# Interface replacements in a minibinder against a Streptomyces monooxygenase reductase

The target is the reductase subunit of a flavin-dependent monooxygenase from Streptomyces.

Target sequence: MIVRVTGTDVVIEGGDDLTRLHVATALAPDAATQVLCRARVGRLADDGTVLLDLEALRVRASEWDVPDGWGARWQAMIDFAGRKGWLSADGRSVQAHVEWEG

Starting minibinder sequence: SLRRVKEAKKELEELFEEVEEAIGKGEELSMTAPFKSRKERDEIREVALEFKEKFLKKFGDKVEVEMYSMGPEVDFTVEVLKNQ

Modelled complex:
């Protein structure tokens, strides 16, 4: 999935593709941080990555009908992130890179 | 950019040979392919998806294949299952 940060909201693109996860935005870092925080989806970290709240993503990505097996693929994505060391210590968040479009 | 895509393909070809030699041994084999642009990412992902199909076609249920692009890299992992 792609987590798109617009000027007003966070939109999930390709929520059924659980082989990818990154943040995409045309906003500057300060503006993107404000939108992420307001939506309670994540925050910009010091290293330029975004720390994403996994439950917030799951709810938004599954707000519509999802294909059979989506839940298992969701868990497999999280398990992979854990093996890479990209999960927070409490397992509630994941580090994602940002594609700056502006 | 073309260099990184060619390198990723070469590493996937080498991984395919390594998996062939490891069939039945119960090993995990992997490669990572960094990218510096969206174009490189998309091209490397395309190559990696073609190789995923190639691994599954050749080795079937003797392997499990995962491909992810969640960092500034494409990650490709093959779990070679142990013979019963």
């Amino acid at each position: 999935m792609i987590v798109r940060v617009t000027g007003t909201d966070v939109v999930i693109e390709g929520g059924d593709d659980l082989t990818r996860l990154h943040v995409a935005t045309a906003l500057a870092p300060d503006a993107a941080t404000q939108v992420l925080c307001r939506a309670r989806v994540g925050r910009l970290a010091d290293d330029g990555t975004v720390l994403l709240d996994l439950e917030a993503l799951r709810v938004r990505a599954s707000e519509w009908d999802v294909p059979d097996g989506w839940g298992a693929r969701w868990q497999a994505m999280i398990d992979f992130a854990g093996r890479k060391g990209w999960l927070s210590a409490d397992g509630r968040s994941v580090q994602a890179h940002v594609e700056w479009e502006g | 950019s073309l260099r990184r895509v060619k390198e990723a393909k070469k590493e996937l070809e080498e991984l395919f040979e390594e998996v062939e030699e490891a069939i039945g041994k119960g090993e995990e084999l992997s490669m990572t392919a960094p990218f510096k642009s969206r174009k490189e990412r998309d091209e490397i992902r395309e190559v990696a998806l073609e190789f995923k199909e190639k691994f599954l076609k050749k080795f079937g249920d003797k392997v499990e294949v995962e491909m992810y692009s969640m960092g500034p890299e494409v990650d490709f992992t093959v779990e070679v299952l142990k013979n019963q």

All structures are computer models, and all effects on binding are predictions drawn from them rather than measurements.

## Trial 1. E66L/E73D

E66L/E73D ranks far worse than the starting design. Binder Glu66, on strand 2, and Glu73, on strand 3, originally form salt bridges with target Arg83 and Lys84, respectively. Neither new residue holds a stable contact, probably because leucine has no charge and aspartate has less reach. Binder Ser69 also loses its backbone hydrogen bond to target Leu21.

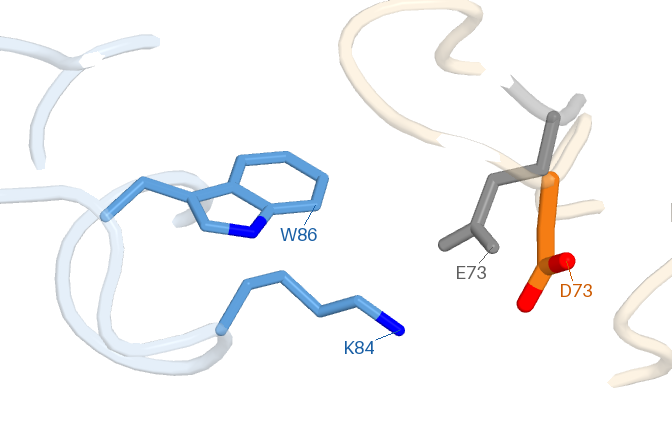
E73D near target Lys84 and Trp86, with the old side chain in gray, the new one in orange and target residues in blue. Throughout, dashed lines are the polar contacts of just the one model drawn; the discussion ignores those that don't recur across predictions.

## Trial 2. S69G/G71S

The predicted effect of S69G/G71S is strongly negative. On binder strand 2, Ser69 pairs its backbone with target Thr19 and Leu21, whereas glycine keeps only the Thr19 bond. Ser71, in the following loop, gains contact with target His97, but binder Arg41 loses its salt bridge to target Glu99. Glycine's flexibility may loosen the strand pairing, although the two replacements cannot be separated.

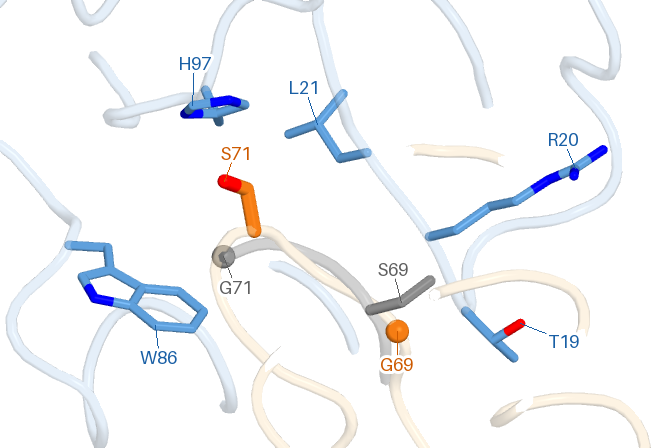
S69G/G71S with target Thr19, Leu21, Trp86 and His97.

## Trial 3. M70K/D75F

With M70K/D75F, predicted binding is greatly reduced. The variant cannot be placed reliably, so only the old contacts offer an explanation. Binder Met70 reaches from its loop to target Arg20, Leu21, Met77, Phe80 and Trp86, a mostly nonpolar patch likely to disfavor a charged lysine. On binder strand 3, phenylalanine cannot reproduce the salt bridge from Asp75 to target Lys84.

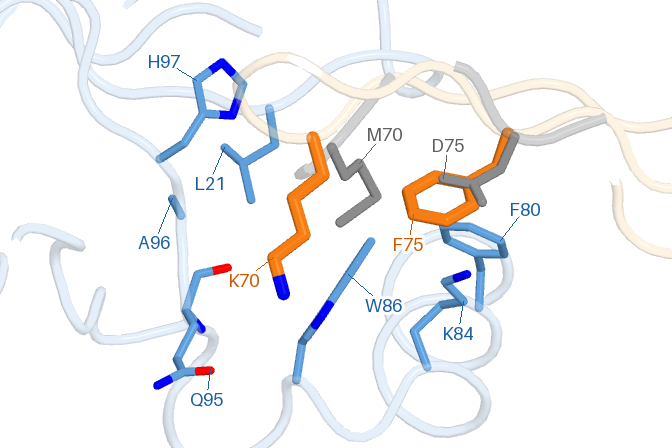
M70K/D75F laid onto the earlier design's pose, beside target Leu21, Phe80, Lys84 and Trp86.

## Trial 4. R41S/M70Y

R41S/M70Y underperforms the running best in silico by a wide margin. On binder helix 2, Ser41 hydrogen-bonds to target Arg20 but gives up the salt bridge to Glu99. Binder Tyr70 retains much of the methionine's packing and bonds to the backbone of target Leu18, while binder Tyr68 loses contact with target Ala76 and Met77. The missing charge pair, or crowding by the new ring, may outweigh the gains.

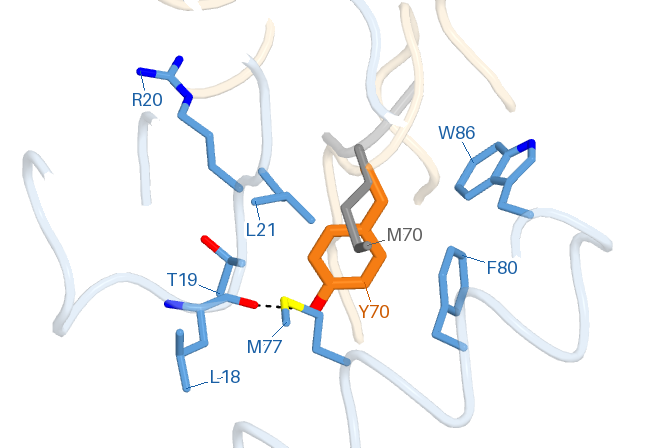
M70Y among target Leu18, Met77, Phe80 and Trp86.

## Trial 5. M67K/Y68R

Predicted affinity is lower for M67K/Y68R. Both positions lie on binder strand 2, where residue 67 only grazes target Thr19 before and after. Binder Tyr68 rests against target Thr19, Met77 and Phe80 and bonds to the Ala76 backbone. Arginine bonds to the Leu18 backbone instead and loses Met77, suggesting that a ring covers this surface better. Binder Arg45 also loses its bonds to target Asp17 and Thr19.

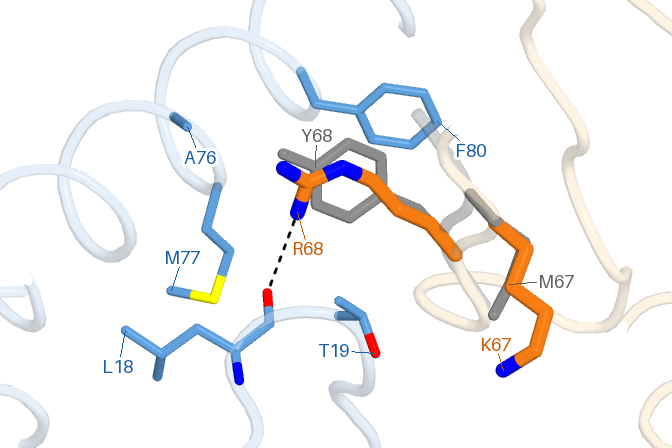
M67K/Y68R with target Leu18, Thr19, Met77 and Phe80.

## Trial 6. R41V/Y68R

R41V/Y68R ranks far worse than the running best, and no dependable bound arrangement emerges. Besides removing the ring at binder position 68 again, it removes the charge that pairs binder Arg41 with target Glu99. The larger penalty than in trial 5 hints that Arg41 matters, in line with trial 4.

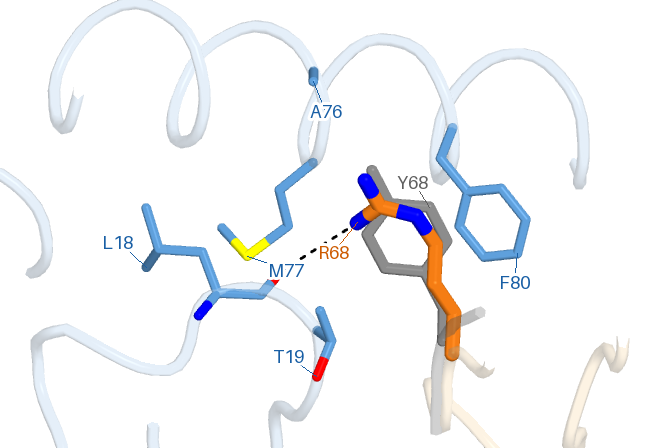
Y68R beside target Thr19, Ala76, Met77 and Phe80.

## Trial 7. S69N/G71K

Predicted binding is improved by S69N/G71K, and this variant becomes the running best. Binder Asn69 preserves the backbone pairing with target Thr19 and Leu21 and adds packing against Arg20. Where binder Gly71 hardly reaches the target, lysine lies along target Trp86 and Gln95, hydrogen-bonds to Gln95, and bonds through its backbone to His97.

The neighboring binder Met70 exchanges target Arg20 and Met77 for Ala81 and Val94 and gains backbone pairing with His97. A better seated loop plausibly offsets the loss of the salt bridge between binder Glu73 and target Lys84, though neither replacement can be credited alone.

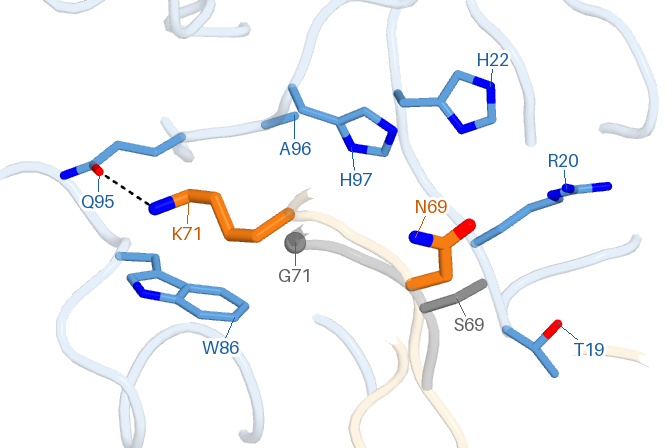
S69N/G71K with target Arg20, Trp86, Gln95 and His97.

## Trial 8. T32W/R45D

T32W/R45D has a large negative predicted effect. On binder strand 1, Thr32 is marginal to the interface, and tryptophan finds no lasting partner. On helix 2, binder Arg45 forms a salt bridge with target Asp17 and a hydrogen bond with Thr19, despite lying near the like-charged Arg20. Aspartate pairs with Arg20 but forfeits both bonds, apparently a poor exchange.

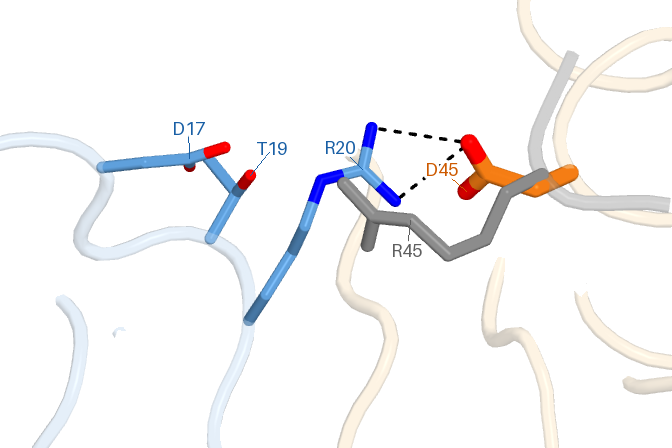
R45D facing target Asp17, Thr19 and Arg20.

## Trial 9. L49F/M70I

L49F/M70I outperforms the running best in silico and is carried forward along with S69N/G71K. On binder helix 2, Phe49 reaches target Thr19, where leucine makes no consistent contact. In the loop, binder Ile70 keeps target Trp86 and the backbone pairing with His97 and gains Ala96, but gives up Leu21, Phe80, Ala81 and Val94. The benefit could come from the added aromatic contact or from a branched side chain stiffening the loop; the contacts do not settle which.

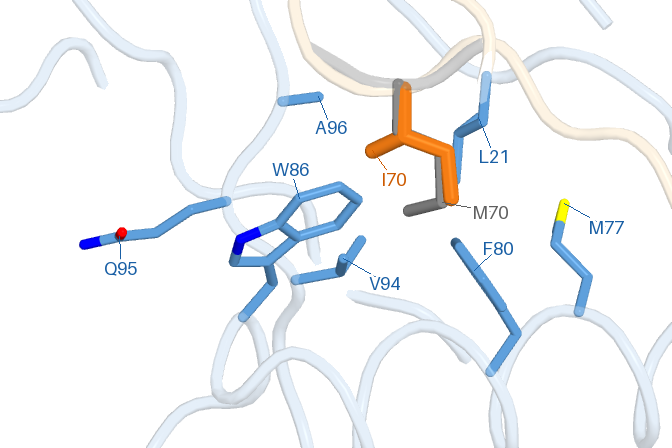
M70I among target Leu21, Phe80, Trp86 and Ala96.

## Trial 10. R38K/Y68F

R38K/Y68F leaves predicted binding essentially unchanged and is not retained. Binder Phe68 covers target Thr19, Met77 and Phe80 just as tyrosine does, which suggests that the hydroxyl is dispensable. On helix 2, binder Lys38 keeps the salt bridge to target Glu99 but loses the one to Glu101, at no evident net cost.

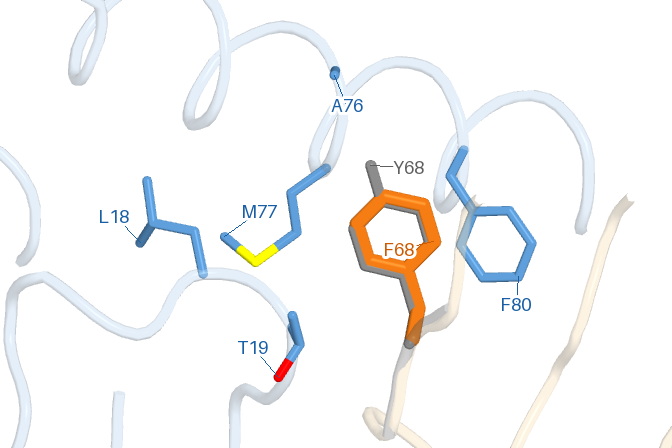
Y68F against target Thr19, Met77 and Phe80.

## Trial 11. R45K/E73R

For R45K/E73R, predicted affinity is much lower. Binder Lys45 stays near the positive target Arg20 but lacks arginine's bonds to Asp17 and Thr19, so the branched guanidinium group seems to matter beyond its charge. Binder Arg73 still touches target Trp86, but brings a positive charge close to Lys84, a second possible penalty.

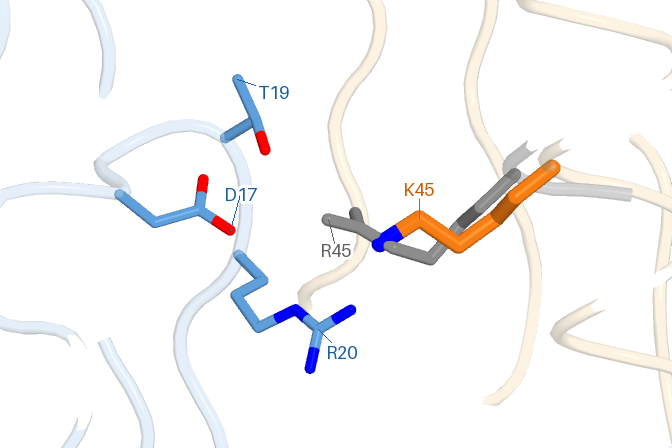
R45K with target Asp17, Thr19 and Arg20.

## Trial 12. R38E/D75R

The double charge reversal R38E/D75R ranks far worse, and its placement on the target is uncertain. In the running best, binder Arg38 pairs with target Glu99 and Glu101, and binder Asp75 with target Lys84. In that arrangement, each reversal would be expected to turn attraction into repulsion.

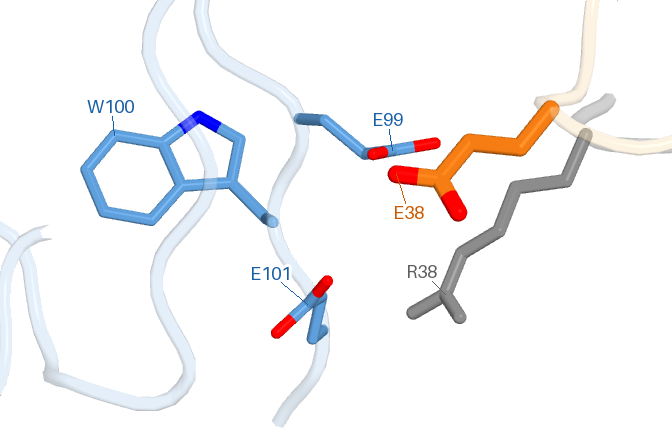
R38E laid onto the earlier design's pose, near target Glu99, Trp100 and Glu101.

## Trial 13. Y68L/I70E

Y68L/I70E sharply reduces predicted binding, and the modelled complex is unreliable. Leucine at binder position 68 remains hydrophobic but offers no flat ring to target Met77 and Phe80. Glutamate at binder position 70 would put a charge against target Trp86 and Ala96, where shedding its water is probably costly.

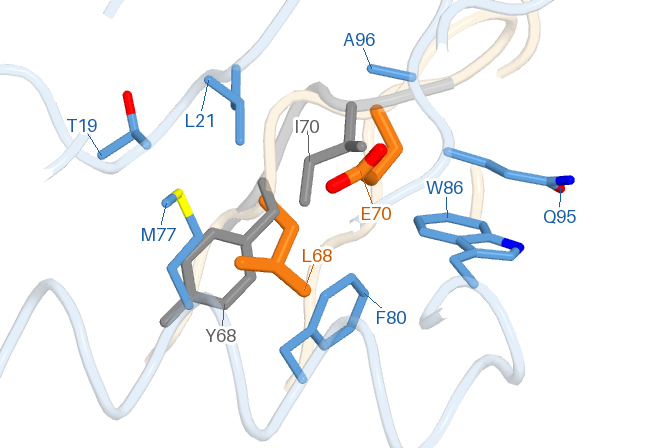
Y68L/I70E superimposed on the earlier design's pose, with target Met77, Phe80, Trp86 and Ala96.

## Trial 14. M67E/Y68Q

In silico, M67E/Y68Q underperforms severely, with no trustworthy binding geometry. Since binder Met67 only brushes target Thr19, the likelier cause is the exchange of the binder's Tyr68 ring for a polar, flexible glutamine. A contribution from the new negative charge cannot be excluded.

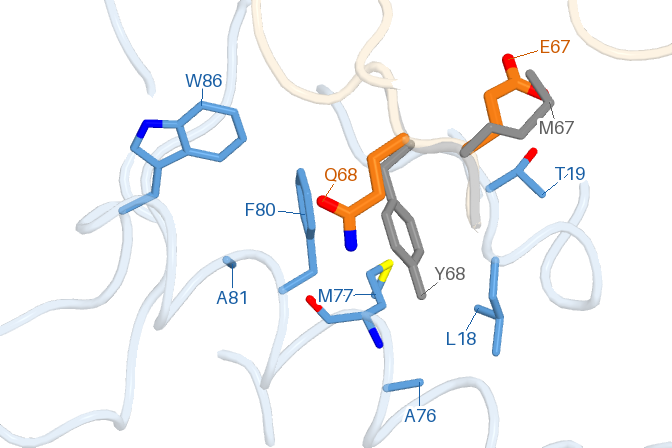
M67E/Y68Q laid onto the earlier design's pose, beside target Thr19, Met77 and Phe80.

## Trial 15. Y68N/I70F

Predicted affinity is far lower with Y68N/I70F, which also cannot be positioned with confidence. Asparagine at binder position 68 is probably too short and polar to cover target Met77 and Phe80. Phenylalanine keeps binder position 70 nonpolar, but its ring may fit poorly beside target Trp86.

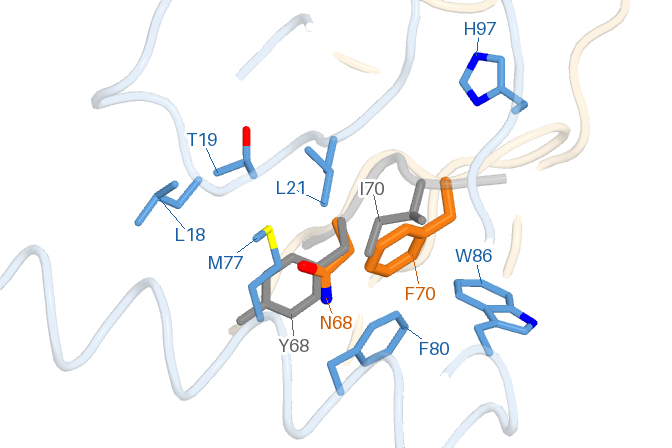
Y68N/I70F superimposed on the earlier design's pose, with target Met77, Phe80 and Trp86.

## Trial 16. R45Y/M67A

The predicted effect of R45Y/M67A is negative. Binder Tyr45 retains the hydrogen bonds to target Thr19 and the packing against Arg20, but not the salt bridge to Asp17. Keeping Thr19 may explain why the penalty is milder than in the variants with aspartate or lysine here. Binder Ala67 remains peripheral, while binder Glu66 loses its bridge to target Arg83; new contacts from binder Ile70 and Thr77 to target Phe80 seem not to compensate.

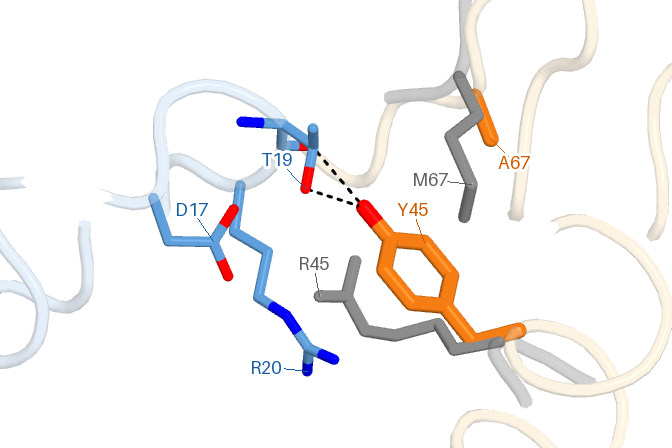
R45Y/M67A near target Asp17, Thr19 and Arg20.

## Trial 17. F49H/K71W

F49H/K71W ranks worse than the running best. The more polar His49 of the binder loses phenylalanine's contact with target Thr19. Binder Trp71 preserves the contacts with target Trp86, Gln95 and His97 and adds a hydrogen bond to the Gln95 backbone, while binder Arg38 parts from target Glu101. The losses thus lie on helix 2, although either replacement could be responsible.

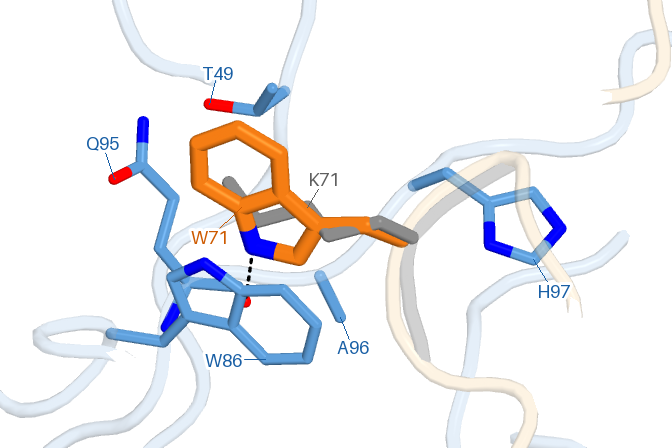
K71W beside target Trp86, Gln95 and His97.

## The final design and the target's preferences

The overall best design comes from trial 9 and carries L49F/S69N/M70I/G71K. It ranks better than the starting design, and its interface is predicted with confidence.

Final sequence: SLRRVKEAKKELEELFEEVEEAIGKGEELSMTAPFKSRKERDEIREVAFEFKEKFLKKFGDKVEVEMYNIKPEVDFTVEVLKNQ

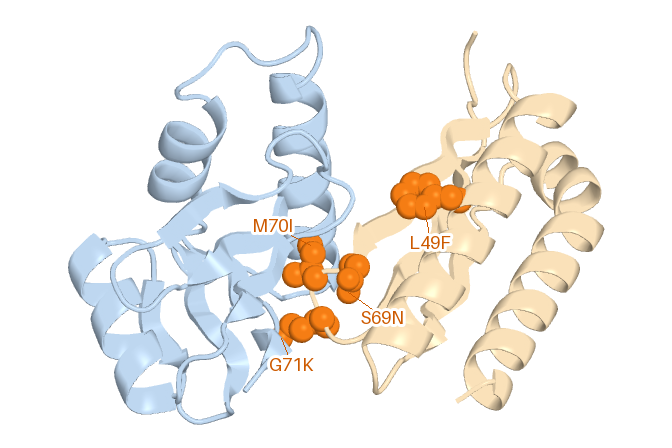
The whole final complex, with the target in pale blue, the binder in pale orange and the side chains of L49F/S69N/M70I/G71K as orange spheres.

Because every trial combines replacements, preferences at single positions are inferences. At the center of the interface, the predictions favor tyrosine or phenylalanine at binder position 68, over target Thr19, Met77 and Phe80. Next come a residue at 69 that preserves backbone pairing, such as asparagine, and an aliphatic side chain at 70, such as isoleucine. Binder Lys71 extends the interface along target Trp86 and Gln95, and binder Phe49 adds cover over target Thr19.

Around this center, the predictions favor complementary charges. Binder helix 2 is best served by arginine at 45 for target Asp17 and Thr19, and by arginine at 41 and arginine or lysine at 38 for target Glu99. Acidic residues at binder positions 66, 73 and 75 suit the region of target Arg83 and Lys84. The changes to avoid in the binder are reversing or removing these charges, shortening Glu73, placing glycine at 69, losing the ring at 68, and putting a charged or bulky aromatic side chain at 70.